User: A histidine caps the target's chain, just past a strand that a binder can pair with. The target is a nucleotide-binding universal stress UspA family protein from Brockia lithotrophica, possibly a single domain of it, and the binder is a 67-residue minibinder.

Target: MFRRIVVATDGSEGAGKAVRYVAEKLCEGDVRVALVRVTSPLPRYIFTEFMVPDLDPQGVVEKRTRDEVEEDAAPLRERGIPYEVYVEVGDPASEVVRRAREFGADLIVVGRRGLNPLQEIFLGSVSQRILHLSEIPVLVIH

Starting binder: GFSDAIIDRFYRRAVERKHDVLVFAPNEAAGRRSYEELVRLIPSDRVLAAWLDEDGESAGAYENDPQ

Predicted structure:
């Protein structure tokens, strides 16, 4: 019985479909979900060009990113499934695996990148790196 | 973990056999447990579970091939 599921989200339609699949098919009983989104640090020159008192470009990006993840979480909210949103900064695969460990996950879920027919046969590079790093089962939604 | 070659092999198999989900487990026991849980939730012909053998260079799988 999977009880604590991490879903890696990248903002694509594939990520949204992965969250929906988890909510509809995998959340029976006492299940908790963590949605993990990883962003890159803003380049230093962005801060220099936007140097205005009280401006926080990293905080703006984080808030927008969190809002996007919350939109993807709608299937979980609609079903009353307990979930948490984590927005991390760093290397995507490493941060997903680290958060999964801290969350006590027994499953990591990844979607595939892209939706066109040619991309159906390719697993994204981040998903492949998660498979290299993870010590718990990783589920790939097709 | 899983090598790129093993990932490609099982991902292609899942695509060709139209499985909905493919789970990669670190060992046979975890693979069996994952498969057994998933087939309670999803039609068994839609699930493939792959795992690494003890040497980490070979892999096995659980699946139910549609007849």
């Amino acid at each position: 019985m999977f009880r604590r599921i991490v879903v890696a989200t990248d903002g694509s339609e594939g990520a949204g479909k992965a969250v929906r699949y988890v909510a509809e098919k995998l959340c029976e009983g006492d299940v908790r979900v963590a949605l993990v989104r990883v962003t890159s640090p803003l380049p230093r020159y962005i801060f220099t060009e936007f140097m205005v008192p009280d401006l926080d470009p990293q905080g703006v990006v984080e808030k927008r990113t969190r809002d996007e993840v919350e939109e993807d979480a709608a299937p979980l909210r609609e079903r009353g499934i307990p979930y948490e949103v984590y927005v991390e900064v760093g290397d995507p695969a490493s941060e997903v695996v680290r958060r999964a460990r801290e969350f006590g996950a027994d499953l990591i879920v990844v979607g595939r990148r892209g939706l066109n027919p040619l991309q159906e046969i390719f697993l994204g590079s981040v998903s492949q790196r998660i498979l290299h790093l993870s010590e718990i089962p990783v589920l790939v939604i097709h | 973990g899983f090598s790129d070659a093993i990932i490609d092999r099982f991902y292609r198999r899942a695509v060709e056999r139209k499985h909905d989900v493919l789970v990669f487990a670190p060992n046979e026991a975890a693979g069996r447990r994952s498969y057994e849980e998933l087939v309670r939730l999803i039609p068994s012909d839609r699930v493939l579970a792959a795992w690494l053998d003890e040497d980490g260079e070979s892999a096995g799988a659980y699946e139910n091939d549609p007849q």

How do they meet?

Reply: All structures and effects here are computed, by comparing predicted interfaces, and none is measured. The binder's first strand forms backbone hydrogen bonds with target V138, V140 and that histidine, H142. Its first helix lies against target I121 to L123, L131 and H132, and its second against target M1, F2 and L26. Each mutant is made from the incumbent, the best design so far, and compared with it.

User: What does Y11F+P26F do?

Reply: It is predicted to bind worse, so the start remains the incumbent. Without its hydroxyl, binder residue 11 loses a hydrogen bond to the target's E120 backbone, and it trades target F122 for V140. Binder F26 reaches further, to target S134 and V138, but may not suit a loop that held a rigid proline.

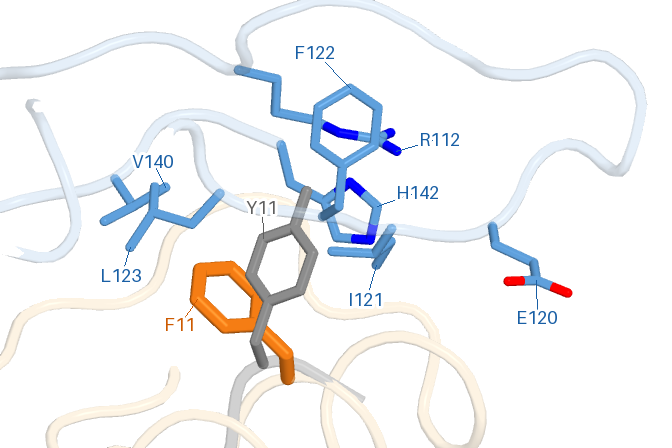
Y11F near target E120, I121, L123 and V140, with the old side chain gray, the new one orange and target residues blue. These views use one predicted model apiece and draw its polar contacts as dashes; only those that persist from model to model count as bonds in the text.

User: And V21Y+F24W?

Reply: Predicted affinity decreases. The binder's new tyrosine exchanges target L139 for I141, while its tryptophan keeps target L131 but exchanges V140 for V138. These larger side chains may fit less well along the paired strands.

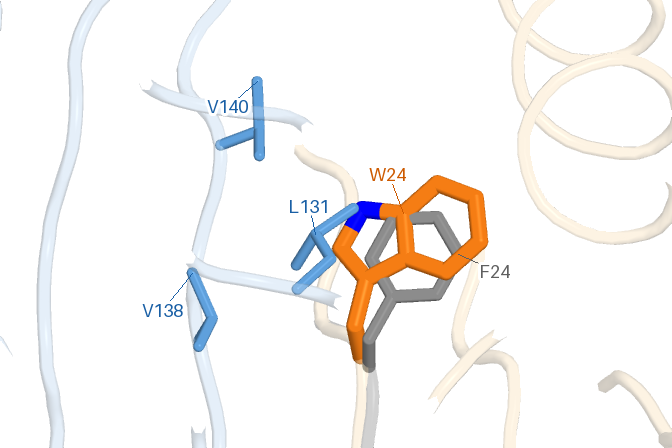
F24W with target L131, V138 and V140.

User: What about S34V+Y62F?

Reply: The predicted effect is positive, and this becomes the incumbent. Binder S34, in the second helix, only grazes target F2 and P137, whereas valine rests against both. A nonpolar side chain plausibly suits those rings better than a hydroxyl. Binder residue 62 has no lasting target contact either way, though its contribution cannot be excluded.

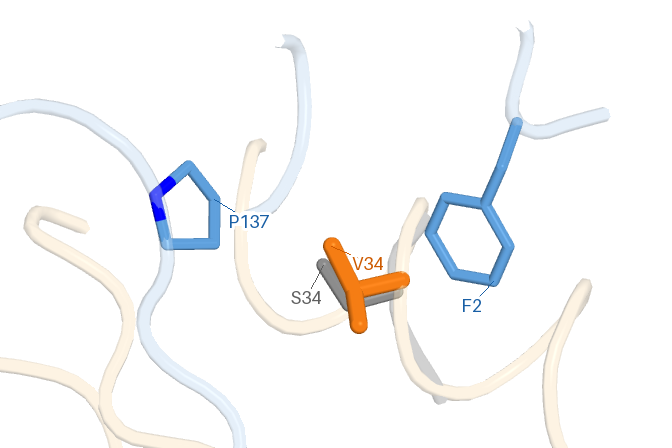
S34V with target F2 and P137.

User: How does L22M+A25G fare on that background?

Reply: It is computed to be strongly unfavorable. Binder M22 keeps the backbone bond to target V140 and adds side-chain contact, but G25 no longer brushes target P137. A salt bridge from binder R40 to target E28 also disappears. Glycine's flexibility may loosen the binder's strand.

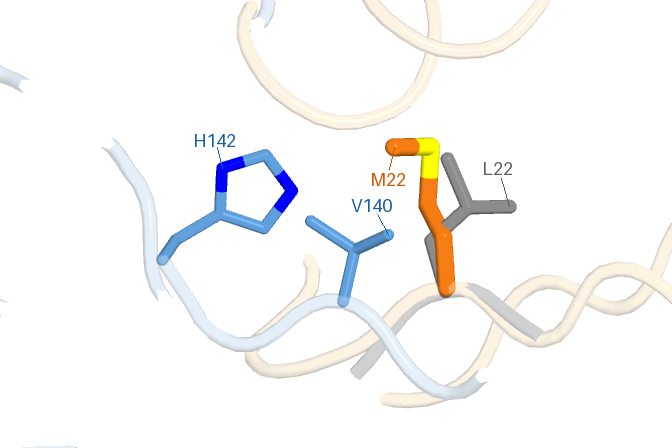
L22M with target V140 and H142.

User: And L22V+V23A?

Reply: Predicted affinity increases, making this the incumbent, with S34V+Y62F carried along. Binder V22 adds side-chain contact with target V140, while A23 draws back from target L139. Binder Y11 also gains target V140, and binder V21 gains target I141. Valine favors strands, and smaller side chains may let the chains settle together, but neither mutation is tested alone.

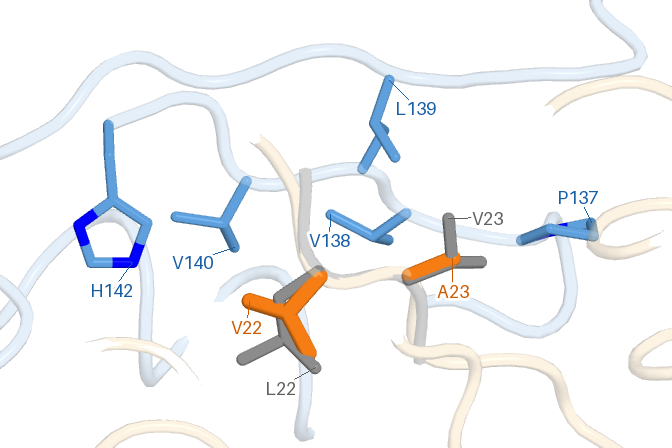
L22V+V23A with target P137, V138, L139, V140 and H142.

User: What happens with A25V+V34W?

Reply: This pair is computed to be unfavorable. Binder residue 25 still touches target P137, and W34 extends to target D106 and L107. However, binder Y11 and V22 both lose side-chain contact with target V140, suggesting that the added bulk shifts the interface.

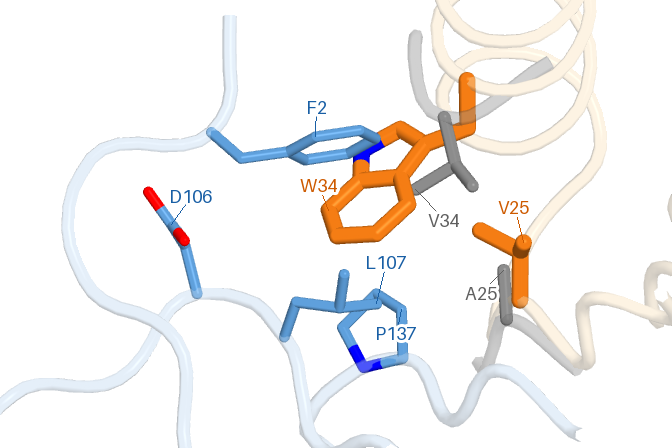
A25V+V34W with target F2, D106, L107 and P137.

User: Y11W+A25F?

Reply: Predicted affinity decreases sharply. Binder W11 reaches target R112 and hydrogen-bonds to the target's I121 backbone, while F25 finds no partner beyond target P137. Binder V21 and V22 lose their side-chain contacts with target I141 and V140, respectively, perhaps because the big rings disturb the strand pairing.

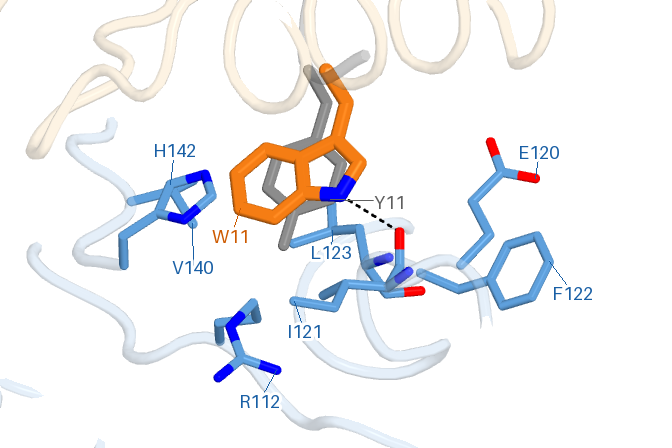
Y11W with target R112, I121, F122, L123, V140 and H142.

User: What comes of V15I+E37R?

Reply: The predicted effect is neutral, and the incumbent stays. Binder I15 makes firmer contact with target I121. Binder R37 still lies against target M1 and F2 but lacks glutamate's hydrogen bond to the M1 backbone. That bond may be dispensable, or the changes may cancel.

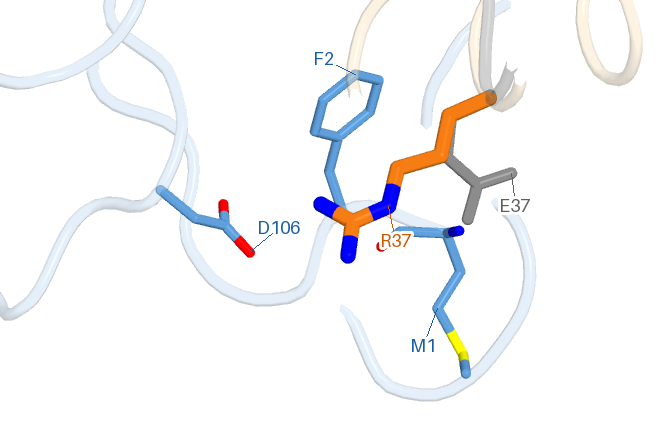
E37R with target M1, F2 and D106.

User: And G1I+F24L?

Reply: The mutant is predicted to bind much worse. Binder L24 keeps the backbone bond to target V138 but loses the ring's contacts with target L131 and V140. Binder residues 1 and 2 also lose their hydrogen bonds to target H132. Either a poorly filled hydrophobic patch or a displaced chain end could be responsible.

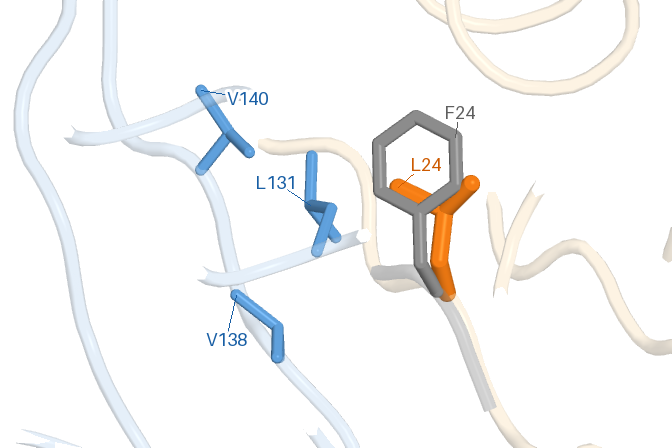
F24L with target L131, V138 and V140.

User: What does I7F+V22I do?

Reply: Its predicted effect is negative. Binder F7 leaves target L131 for L123, G124 and S127, and I22 moves its side-chain contact from target V140 to H142. Hydrogen bonds from binder F2 and D4 to target H132 vanish, as though the ring displaces the first helix.

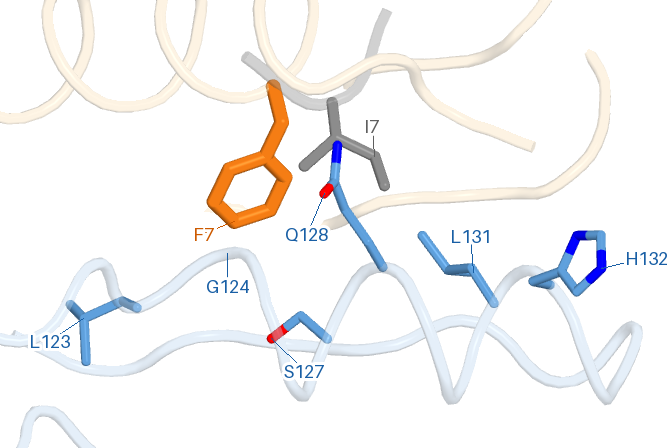
I7F with target L123, G124, S127, Q128, L131 and H132.

User: How about D4Q+V34L?

Reply: Predicted affinity decreases. Binder Q4 gives up aspartate's hydrogen bond to target H132 and merely skims target Q128. Binder L34 keeps target F2 but loses P137, so valine's compact shape may fit between those rings better.

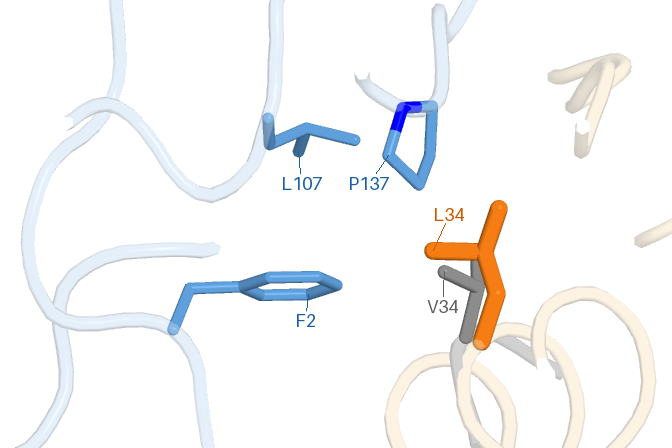
V34L with target F2, L107 and P137.

User: R12A+A23G?

Reply: This is computed to be unfavorable. Binder residue 12 loses only a faint contact with target I121, and residue 23 still skims target V138 and L139, so the direct contacts explain little. Glycine may weaken the strand, since neighboring binder V21 loses target I141.

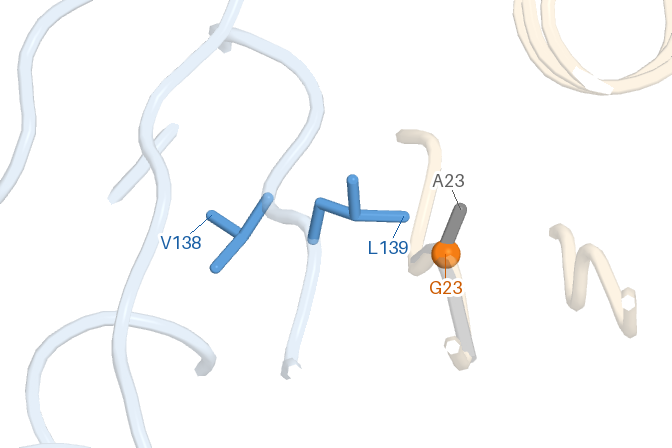
A23G with target V138 and L139.

User: What about F24I+R40M?

Reply: The predicted effect is strongly negative. Binder M40 gains contact with target M1, but I24 holds target L131 without reaching V140, and binder F2 and D4 lose their hydrogen bonds to target H132. Isoleucine seems too short to span what phenylalanine spans.

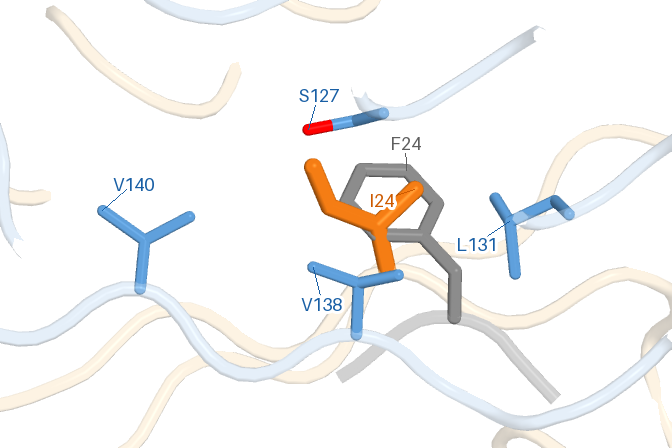
F24I with target S127, L131, V138 and V140.

User: And F24L+L38F?

Reply: It is predicted to bind far worse. Binder L24 again misses target V140. Binder F38 adds target L26 and L107 to F2 and L139, yet binder V21 and V22 lose contacts along the target strand. Both a missing ring at 24 and crowding at 38 could contribute.

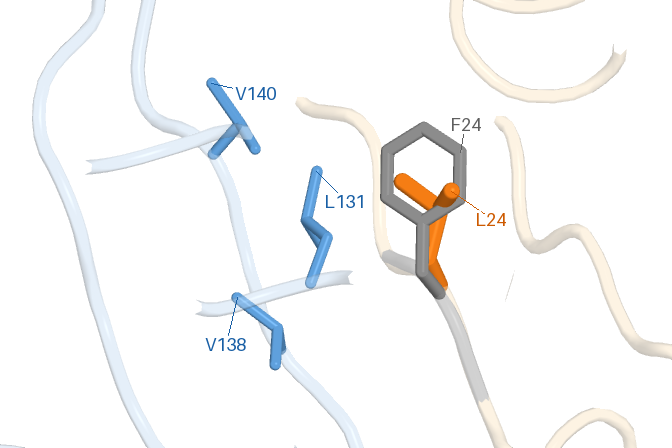
F24L with target L131, V138 and V140.

User: What happens with V15H+A30I?

Reply: Predicted affinity is essentially unchanged, so the incumbent stands. Binder H15 settles against target I121 and binder I30 against target P137, but binder A25 and P26 lose that proline. Contact seems to be redistributed with little net gain.

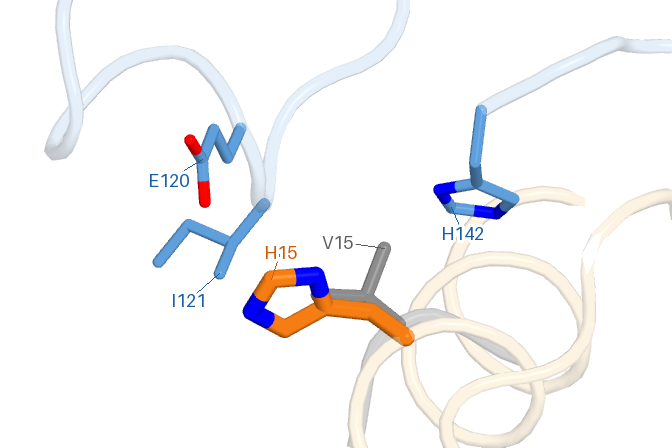
V15H with target E120, I121 and H142.

User: F24Y+L38Y?

Reply: The pair is computed to be unfavorable. Binder Y24 preserves the contacts with target L131 and V140, though its hydroxyl may be unwelcome there. Binder Y38 leaves target F2 and L139 for L26 and a hydrogen bond to target Y21, apparently a poor exchange for leucine's hydrophobic fit.

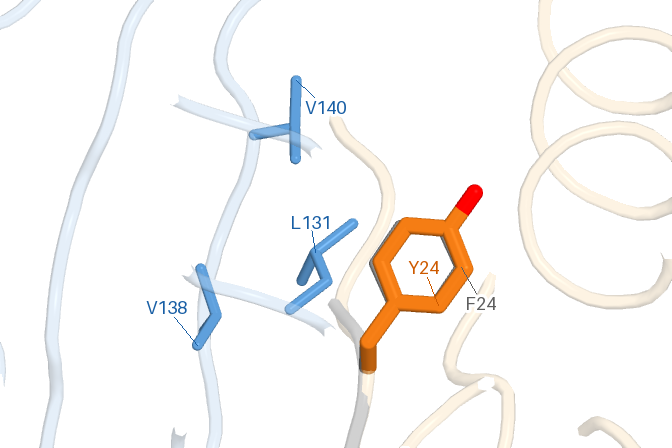
F24Y with target L131, V138 and V140.

User: How does E37H+L38F fare?

Reply: Predicted affinity decreases steeply. Binder H37 loses both the hydrogen bond and the side-chain contact with target M1. Binder F38 turns from target F2 toward Y21 and L26, again hinting that a ring sits awkwardly here.

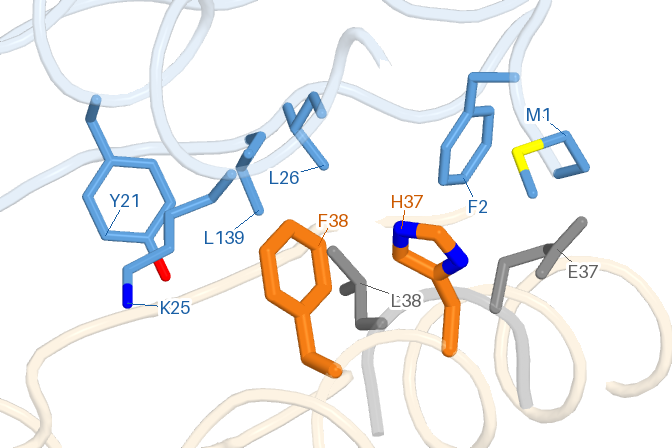
E37H+L38F with target M1, F2, Y21, L26 and L139.

User: And A14L+L38E?

Reply: It is computed to be highly unfavorable, and the binder cannot be placed reliably, so its new contacts are unknown. In the incumbent, binder A14 grazes target H142 and L38 meets target F2 and L139. A charge against that hydrophobic pair is a plausible cause, but the leucine at 14 could also interfere.

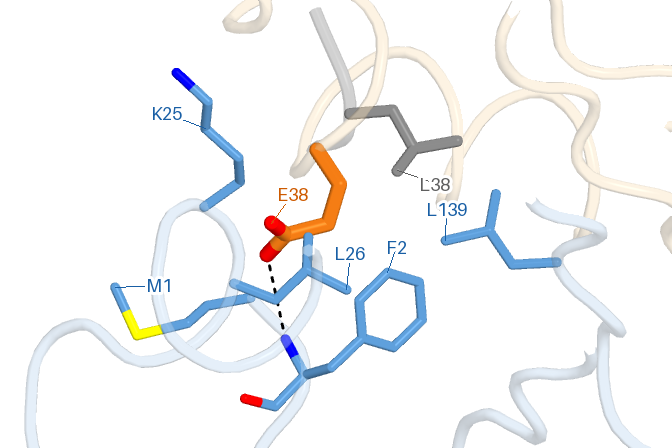
L38E with target M1, F2, K25, L26 and L139.

User: What does V21I+E37S do?

Reply: The predicted effect is negative. Binder I21 touches target Y21, L139 and I141, just as valine does. Binder S37 keeps the hydrogen bond to the target's M1 backbone but no longer rests against that residue, and binder L41 loses target F2. Thinner coverage of the target's amino terminus may be the cost.

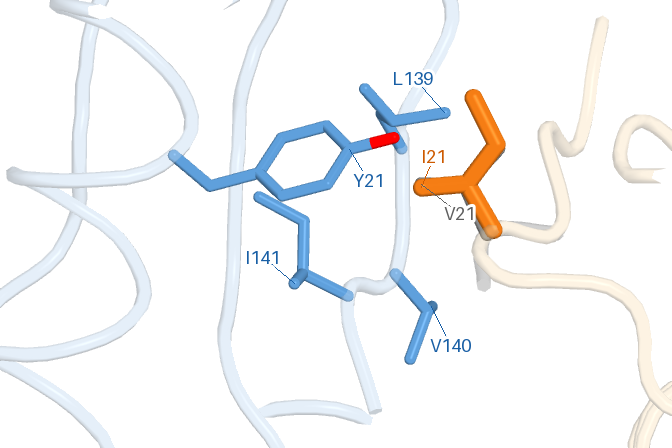
V21I with target Y21, L139, V140 and I141.

User: Which design is best overall?

Reply: The one carrying L22V+V23A+S34V+Y62F. It is predicted to bind far better than the start, with a confidently modelled interface.

Final binder: GFSDAIIDRFYRRAVERKHDVVAFAPNEAAGRRVYEELVRLIPSDRVLAAWLDEDGESAGAFENDPQ

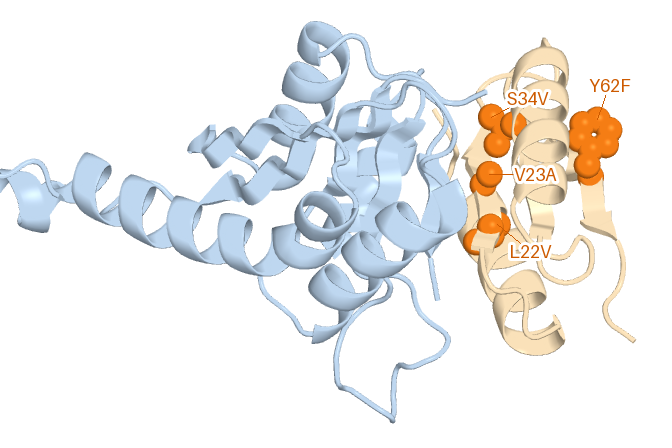
The whole final complex, with the target pale blue, the binder pale orange and side chains that differ from the start as orange spheres.

User: So what does this target want from a binder?

Reply: The predictions favor a strand paired with target V138, V140 and H142, flanked by well-fitted hydrophobic side chains. Since the mutations come in pairs, preferences at single positions are inferences.

On the binder's strand, the favored pattern is valine at 21 and 22, alanine at 23 and 25, and phenylalanine at 24 spanning target L131 and V140. In its first helix, Y11 covers target I121 to L123 and I7 meets target L131, while binder G1, F2 and D4 hydrogen-bond to target H132. In its second helix, compact V34 fits target F2 and P137, L38 fits target F2 and L139, and a long side chain at 37 covers target M1. Binder position 15 appears tolerant.

The predictions disfavor glycine in the binder's strand, aliphatic replacements for F24, extra bulk at 25 or 34, and a ring or negative charge at 38. They favor a close fit that preserves the strand's contacts over larger side chains that simply reach more of the target.